A glutamate on a strand of the target, a HIRAN domain-containing protein from Flammeovirga, sets a negative charge among the valine, isoleucine and tyrosine side chains of this site. An 84-residue helical minibinder meets this surface mainly through its third helix. Everything said here about binding, structures and outcomes alike, is computed rather than measured.

Target sequence: MVKPFTHSEEKDLLSNLSRTLLFEGFVAGFQYYSDKDTEWGIMRQPIKLVRNSANEYDEFATAVFAGNRMIGYVPREVSKSIAEKLESEEVIEAELVEVDPSAPDQKKVFFRIWNYHYEETI

Starting binder: QDLEKLTLMELIDLALDFFFEKYGSDYKKIKESFMESVAEIIAERLEKAKKKGKSKKTIAKIVIAYGVAFERTGKIRKLAEALQ

The two are predicted to dock like this:
């Protein structure tokens, strides 16, 4: 069996990987993409961030998808920093935290964006 | 070890097998879904590594970090289900 890493390298890979919270809040613009079926679909689908560099209103736009359905955008207050990290070699991944059916659409979908990175030691 | 003899894609394939083997019989489907999610990043890293002389192991680490990210954000199970 061929292994890609030595035992020592395996230990370092897992022990030196950490994450930093970049953003938590509500998906922007959900009111323009929502319906009752979309709300239920969101809870069962993976969340994905997709750069939309062709957006004429925000050059830093990043769409939020649940599966293959767009559900809104990363909020404008962090759009530049998130876009820059997505275009870098940094590991960025989002997670769905909550969908609240009783909330107004602007506050219905709560999510987090994480940066996964290796700590430099010594 | 013969890691330097592998192409970058062969090294990434082995690293993903190492990472996902814990998922048993479903790992091939999970691995394929994961690769679709990161394919453009891997291609971009290949071009940058060619220009900068970055090690193949460094790029494989980034792929493993995406694997951990998918696990900790609950996407492994969701991606496998979404492809059915």
């Amino acid at each position: 069996m061929v292994k890609p890493f030595t035992h020592s390298e395996e230990k370092d890979l897992l022990s030196n990987l950490s994450r930093t919270l970049l953003f938590e809040g509500f998906v922007a613009g959900f009111q323009y993409y929502s319906d009752k079926d979309t709300e239920w679909g969101i809870m069962r689908q993976p969340i994905k961030l997709v750069r939309n560099s062709a957006n004429e209103y925000d050059e830093f736009a990043t769409a939020v998808f649940a599966g293959n359905r767009m559900i809104g955008y990363v909020p404008r207050e962090v759009s530049k920093s998130i876009a820059e990290k997505l275009e870098s070699e940094e590991v960025i991944e989002a997670e769905l935290v909550e969908v609240d059916p009783s909330a107004p659409d602007q506050k219905k979908v709560f999510f987090r964006i994480w940066n996964y990175h290796y700590e430099e030691t010594i | 070890q013969d890691l330097e003899k592998l192409t970058l894609m062969e090294l990434i394939d082995l690293a993903l097998d190492f990472f996902f083997e814990k998922y048993g019989s479903d790992y091939k489907k999970i691995k394929e879904s994961f690769m679709e999610s990161v394919a453009e990043i891997i291609a971009e890293r290949l071009e940058k590594a060619k220009k900068k002389g970055k090690s193949k192991k460094t790029i494989a680490k980034i792929v493993i970090a995406y694997g951990v990210a998918f696990e900790r954000t609950g996407k492994i199970r969701k991606l496998a289900e979404a492809l059915q």

Each mutant carries one replacement in the binder and is compared with the running best, initially the starting design.

Q: Ala82, in helix 4, has no steady contact with the target. What does Ala82Lys do?

A: Computed binding goes up sharply, and this mutant becomes the running best. Lys82 hydrogen-bonds to the target's Gln45, probably because its long, amine-tipped side chain spans a gap that alanine cannot. The binder's Ile64 also gains contact with target Phe5.

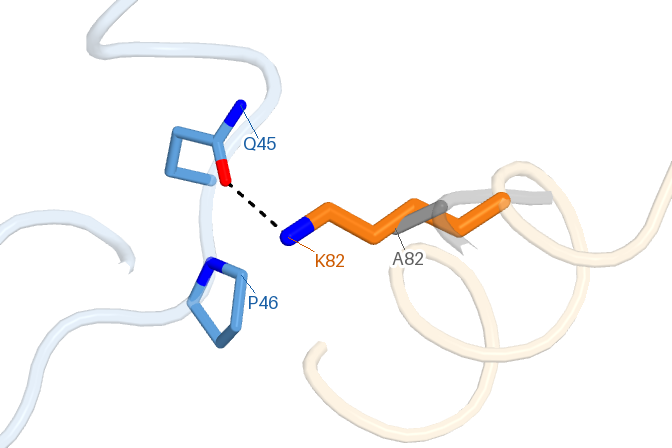
Ala82Lys near target Gln45 and Pro46, with the old side chain gray, the new one orange and target residues blue. The close-ups each come from a single predicted structure, whose polar contacts are dashed; the text follows the consensus of the predictions, so the two can differ.

Q: Lys78, also in helix 4, lies against target Arg44, Gln45 and Pro46 and hydrogen-bonds to the backbone of Met43 and Gln45. How does Lys78Glu fare?

A: It is predicted to weaken binding greatly, and no reliable pose emerges. Glutamate cannot donate hydrogen bonds to backbone carbonyls, which likely explains the loss.

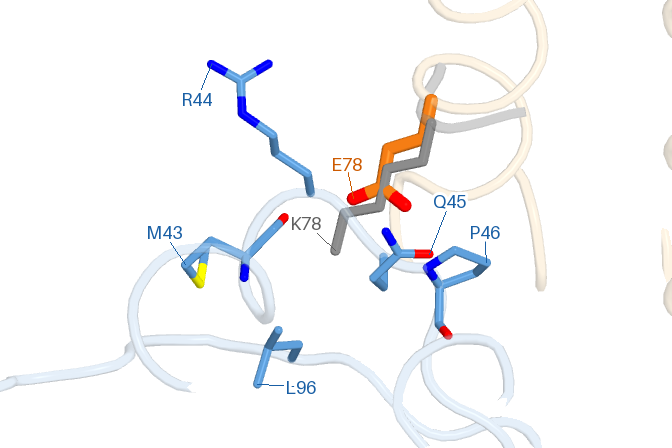
Lys78Glu overlaid on the earlier pose, beside target Met43, Arg44, Gln45 and Pro46.

Q: Arg72, in helix 3, rests on target Tyr116, close to the like-charged Arg19. What follows from Arg72Pro?

A: A large predicted loss follows, with the binder's placement uncertain. Losing the tyrosine contact may outweigh any relief from repulsion, and proline may also distort the helix.

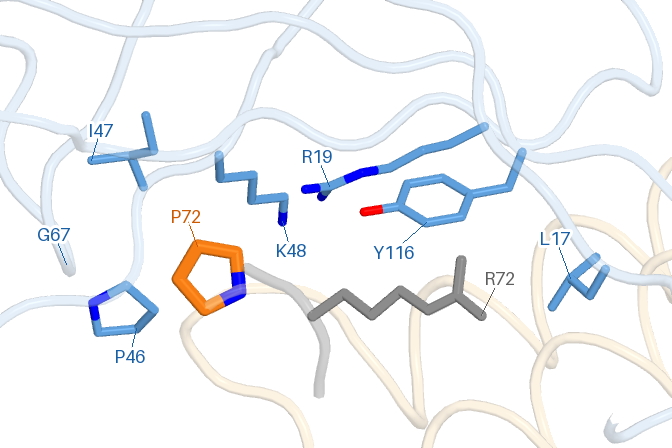
Arg72Pro overlaid on the earlier pose, near target Leu17, Arg19 and Tyr116.

Q: Lys54, in a binder loop, only grazes target Glu89. Does Lys54Leu matter?

A: Computed binding goes down steeply, leaving no dependable pose. So faint a contact hardly explains this, though a positive charge may suit the acidic surroundings.

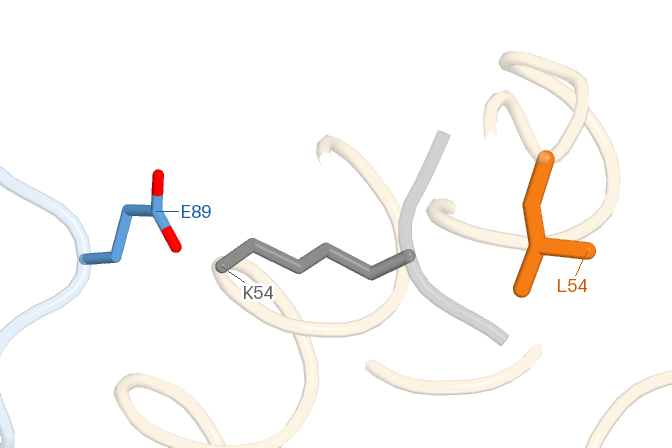
Lys54Leu overlaid on the earlier pose, beside target Glu89.

Q: The binder's Lys82 hydrogen-bonds to target Gln45. What happens with Lys82Thr?

A: This replacement is expected to hurt. Threonine makes no lasting target contact, presumably because it is too short, as alanine is.

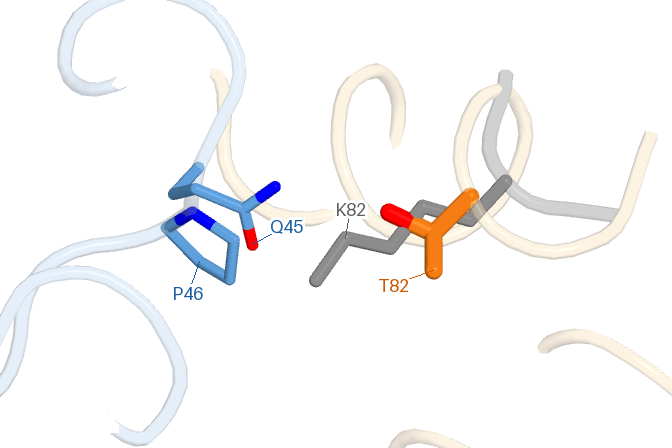
Lys82Thr near target Gln45 and Pro46.

Q: Ala15, in helix 1, brushes target Pro4. What is the effect of Ala15Met?

A: The predicted loss is large. Methionine finds no steady partner, while binder Ala65 and Thr73 lose their respective contacts with target Tyr118 and Ala94. The added bulk may shift how the helices sit.

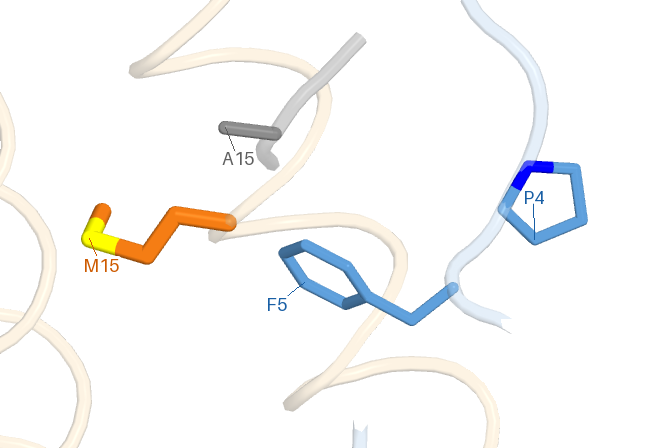
Ala15Met near target Pro4 and Phe5.

Q: Ala69, in helix 3, sits against target Glu93 and Tyr116. How does Ala69Leu compare?

A: It is expected to hurt badly, and the binder cannot be placed with confidence. This spot probably fits a methyl group closely, leaving little room for leucine.

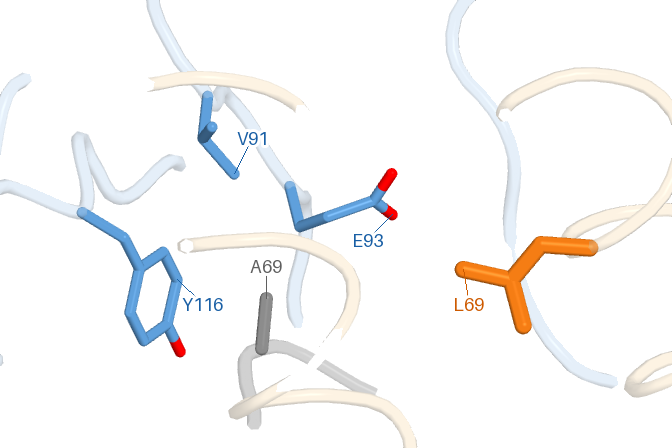
Ala69Leu overlaid on the earlier pose, among target Val91, Glu93 and Tyr116.

Q: Thr73, in helix 3, touches target Ala94 and Glu95. What does Thr73Gly bring?

A: Computed binding goes far down. The binder adopts a different pose, in which Gly73 has no steady target contact. Removing the side chain likely costs both packing and helix stability.

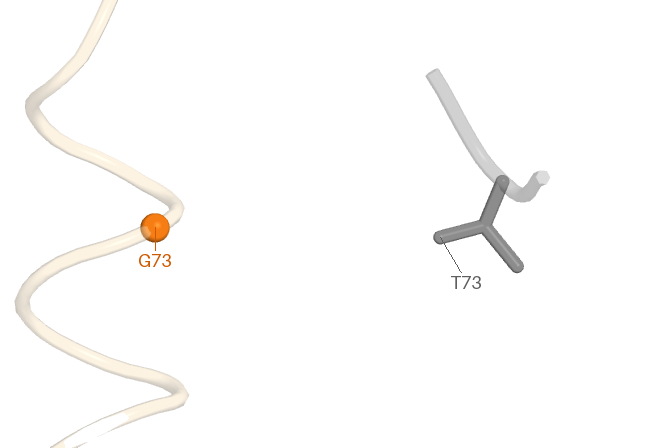
Thr73Gly with the old binder overlaid on the new pose, and no target residue close enough to draw.

Q: Phe18, in helix 1, leans on target Glu10. What comes of adding a hydroxyl through Phe18Tyr?

A: The replacement is predicted to weaken binding markedly. Yet Tyr18 touches target Lys3, Pro4 and Glu10 and hydrogen-bonds to that glutamate. The contacts do not explain the result, a reminder that an added hydrogen bond need not improve a design.

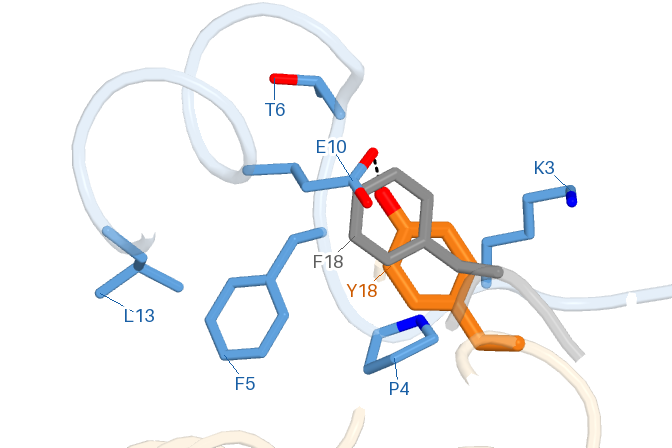
Phe18Tyr near target Lys3, Pro4, Phe5 and Glu10.

Q: Lys75, in helix 4, forms a salt bridge with target Glu93, touches Pro46 and hydrogen-bonds to the backbone of Ile47 and Ala94. How does Lys75Phe fare?

A: It brings a large predicted loss and no trustworthy pose. A wholly nonpolar ring gives up lysine's polar bonds and may suit this partly polar surface poorly.

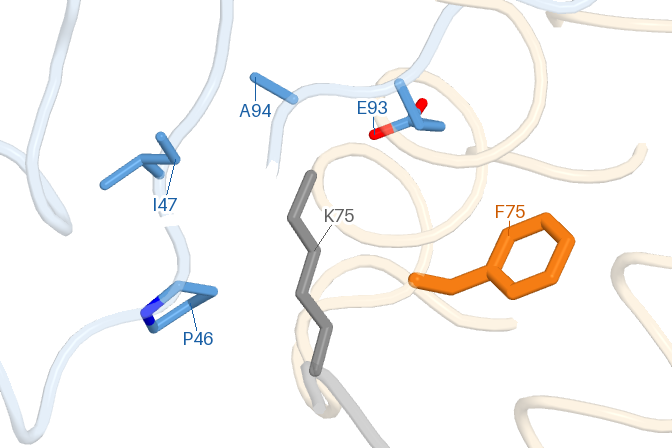
Lys75Phe overlaid on the earlier pose, near target Pro46, Ile47, Glu93 and Ala94.

Q: Tyr66, in helix 3, lies across target Val91 and Glu93. What does Tyr66Ile do?

A: Computed binding goes down. Isoleucine keeps the contact with Val91 but not Glu93, suggesting that the longer aromatic side chain covers this strand better.

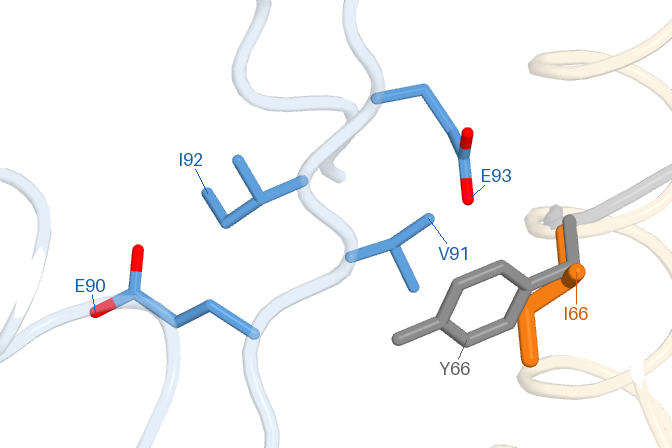
Tyr66Ile beside target Glu90, Val91, Ile92 and Glu93.

Q: Leu3, in the binder's opening loop, contacts target Val2 and Pro4. Does Leu3Ile make a difference?

A: It is expected to hurt. Ile3 retains only the Pro4 contact, perhaps because branching nearer the backbone alters its reach.

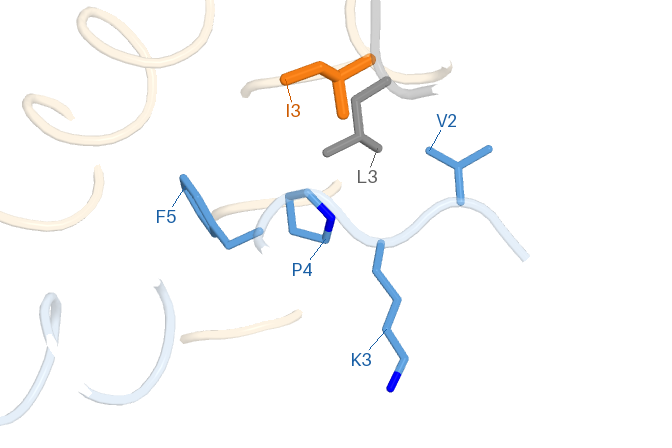
Leu3Ile near target Val2, Lys3, Pro4 and Phe5.

Q: Arg45, in helix 2, hydrogen-bonds to the target backbone at Leu86 and Glu90. What happens with Arg45Phe?

A: Computed binding goes down heavily. Phe45 has no steady partner, and binder Ala65 loses contact with target Val91 and Tyr118, although binder Phe18 picks up target Lys3. The ring's inability to donate hydrogen bonds is the likely cause.

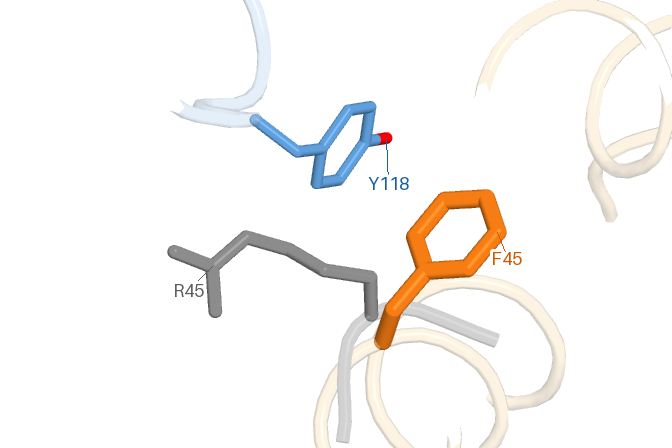
Arg45Phe with the old binder overlaid on the new pose, and target Tyr118 drawn.

Q: The binder's Arg72 still sits against target Tyr116 and near Arg19. How does Arg72Met compare?

A: The result is a large predicted loss. The pose changes, and Met72 holds no steady target contact. Since methionine suits helices, the losses at this position probably reflect something arginine itself supplies.

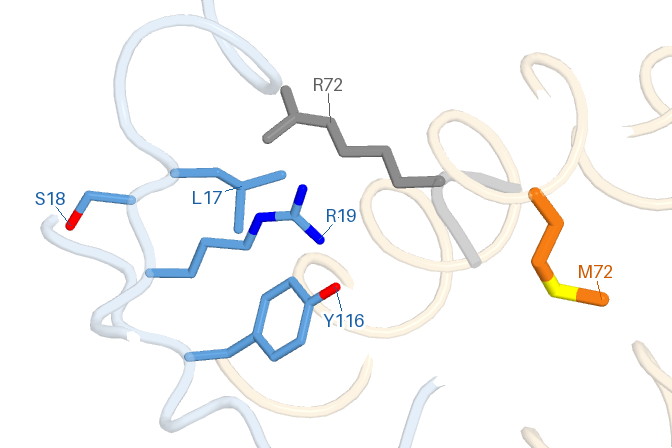
Arg72Met near target Leu17, Arg19 and Tyr116.

Q: The methyl group of binder Ala69 meets target Glu93 and Tyr116. What follows from Ala69Gly?

A: It is predicted to weaken binding severely, with no convincing pose. Glycine removes the methyl and tends to loosen helices. Together with the leucine mutant, this suggests a narrow size preference.

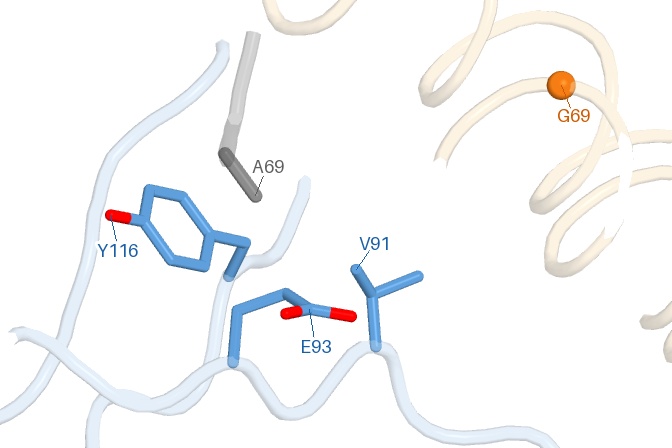
Ala69Gly overlaid on the earlier pose, among target Val91, Glu93 and Tyr116.

Q: The binder's Lys48, in helix 2, hydrogen-bonds to the backbone of target Glu87. What is the effect of Lys48Glu?

A: It is expected to hurt considerably. The new glutamate only skims Glu87, and binder Ile64 loses contact with target Phe5. The acid probably both forfeits the hydrogen bond and repels this acidic patch.

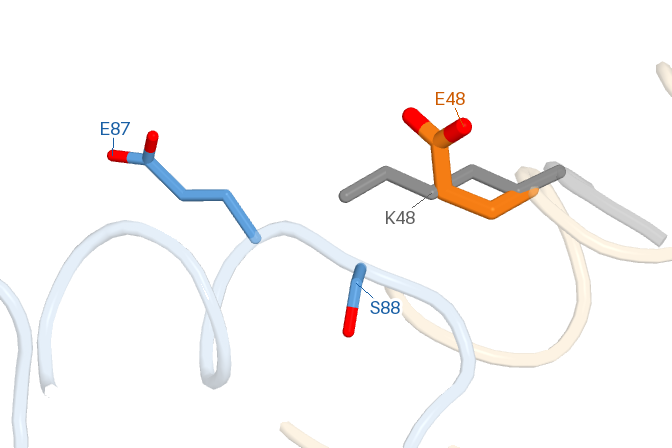
Lys48Glu beside target Glu87 and Ser88.

Q: The binder's Lys75 still pairs with target Glu93, touches Pro46 and bonds to the backbone of Ile47 and Ala94. What does Lys75Tyr do?

A: It is predicted to strengthen binding, and this mutant becomes the running best. Tyr75 gives up lysine's polar bonds and lies against target Pro46, Ile47 and Lys48. Elsewhere, binder Ser37 gains a hydrogen bond to target Lys48, binder Arg45 one to the backbone of target Leu49, and binder Lys54 a salt bridge with target Glu120. Binder Lys61 loses its backbone hydrogen bond to target Tyr118, and binder Ala69 its contact with target Glu93.

The gain may come from this wider rearrangement. The hydroxyl may make tyrosine more compatible with polar surroundings than phenylalanine, though Tyr75 shows no hydrogen bond to the target.

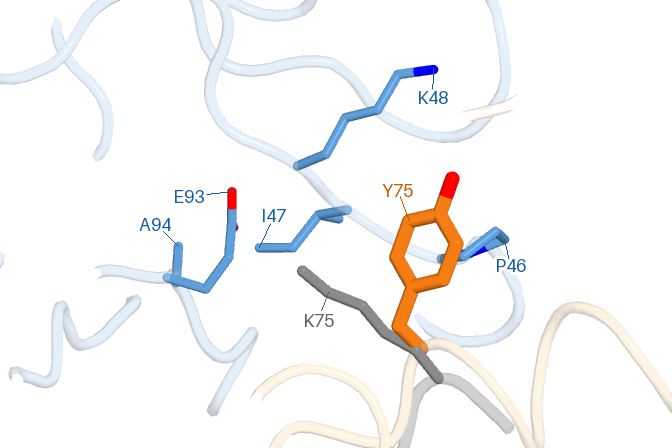
Lys75Tyr near target Pro46, Ile47, Lys48, Glu93 and Ala94.

The best design overall carries Ala82Lys and Lys75Tyr, a large predicted gain over the start.

Final binder: QDLEKLTLMELIDLALDFFFEKYGSDYKKIKESFMESVAEIIAERLEKAKKKGKSKKTIAKIVIAYGVAFERTGYIRKLAEKLQ

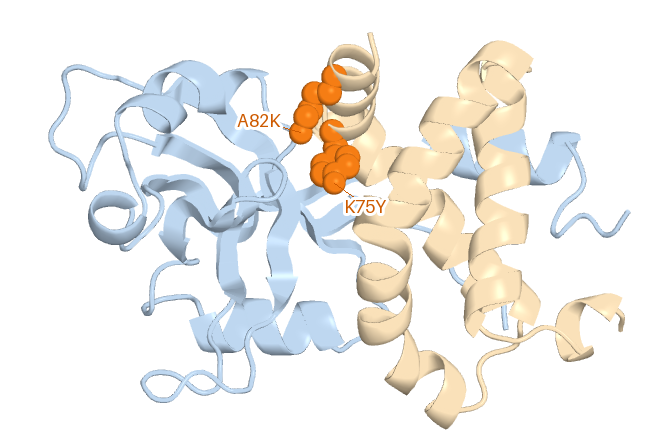
The whole final complex, with the target pale blue, the binder pale orange and the side chains from Ala82Lys and Lys75Tyr as orange spheres.

Against this target, the predictions favor a closely fitted third helix over the strands bearing target Val91, Glu93 and Tyr116. In the binder, that means an aromatic side chain at 66, alanine at 69, arginine at 72 despite the nearby like charge, and threonine rather than glycine at 73. In helix 4, they favor long hydrogen-bond donors, lysines at 78 and 82, around target Gln45, and tyrosine at 75 against target Pro46, Ile47 and Lys48. Facing the acidic region around target Glu87 and Glu89, they favor positive side chains at binder positions 45, 48 and 54. Beside the target's N-terminal segment, they favor keeping binder Leu3, Ala15 and Phe18, where even conservative replacements can bring predicted losses.

The choices to avoid in the binder, by these predictions, are acids at 48 and 78, nonpolar replacements at 45, 54 and 72, phenylalanine at 75, short side chains at 82, extra bulk at 15 and 69, and glycine or proline along the contact face of helix 3.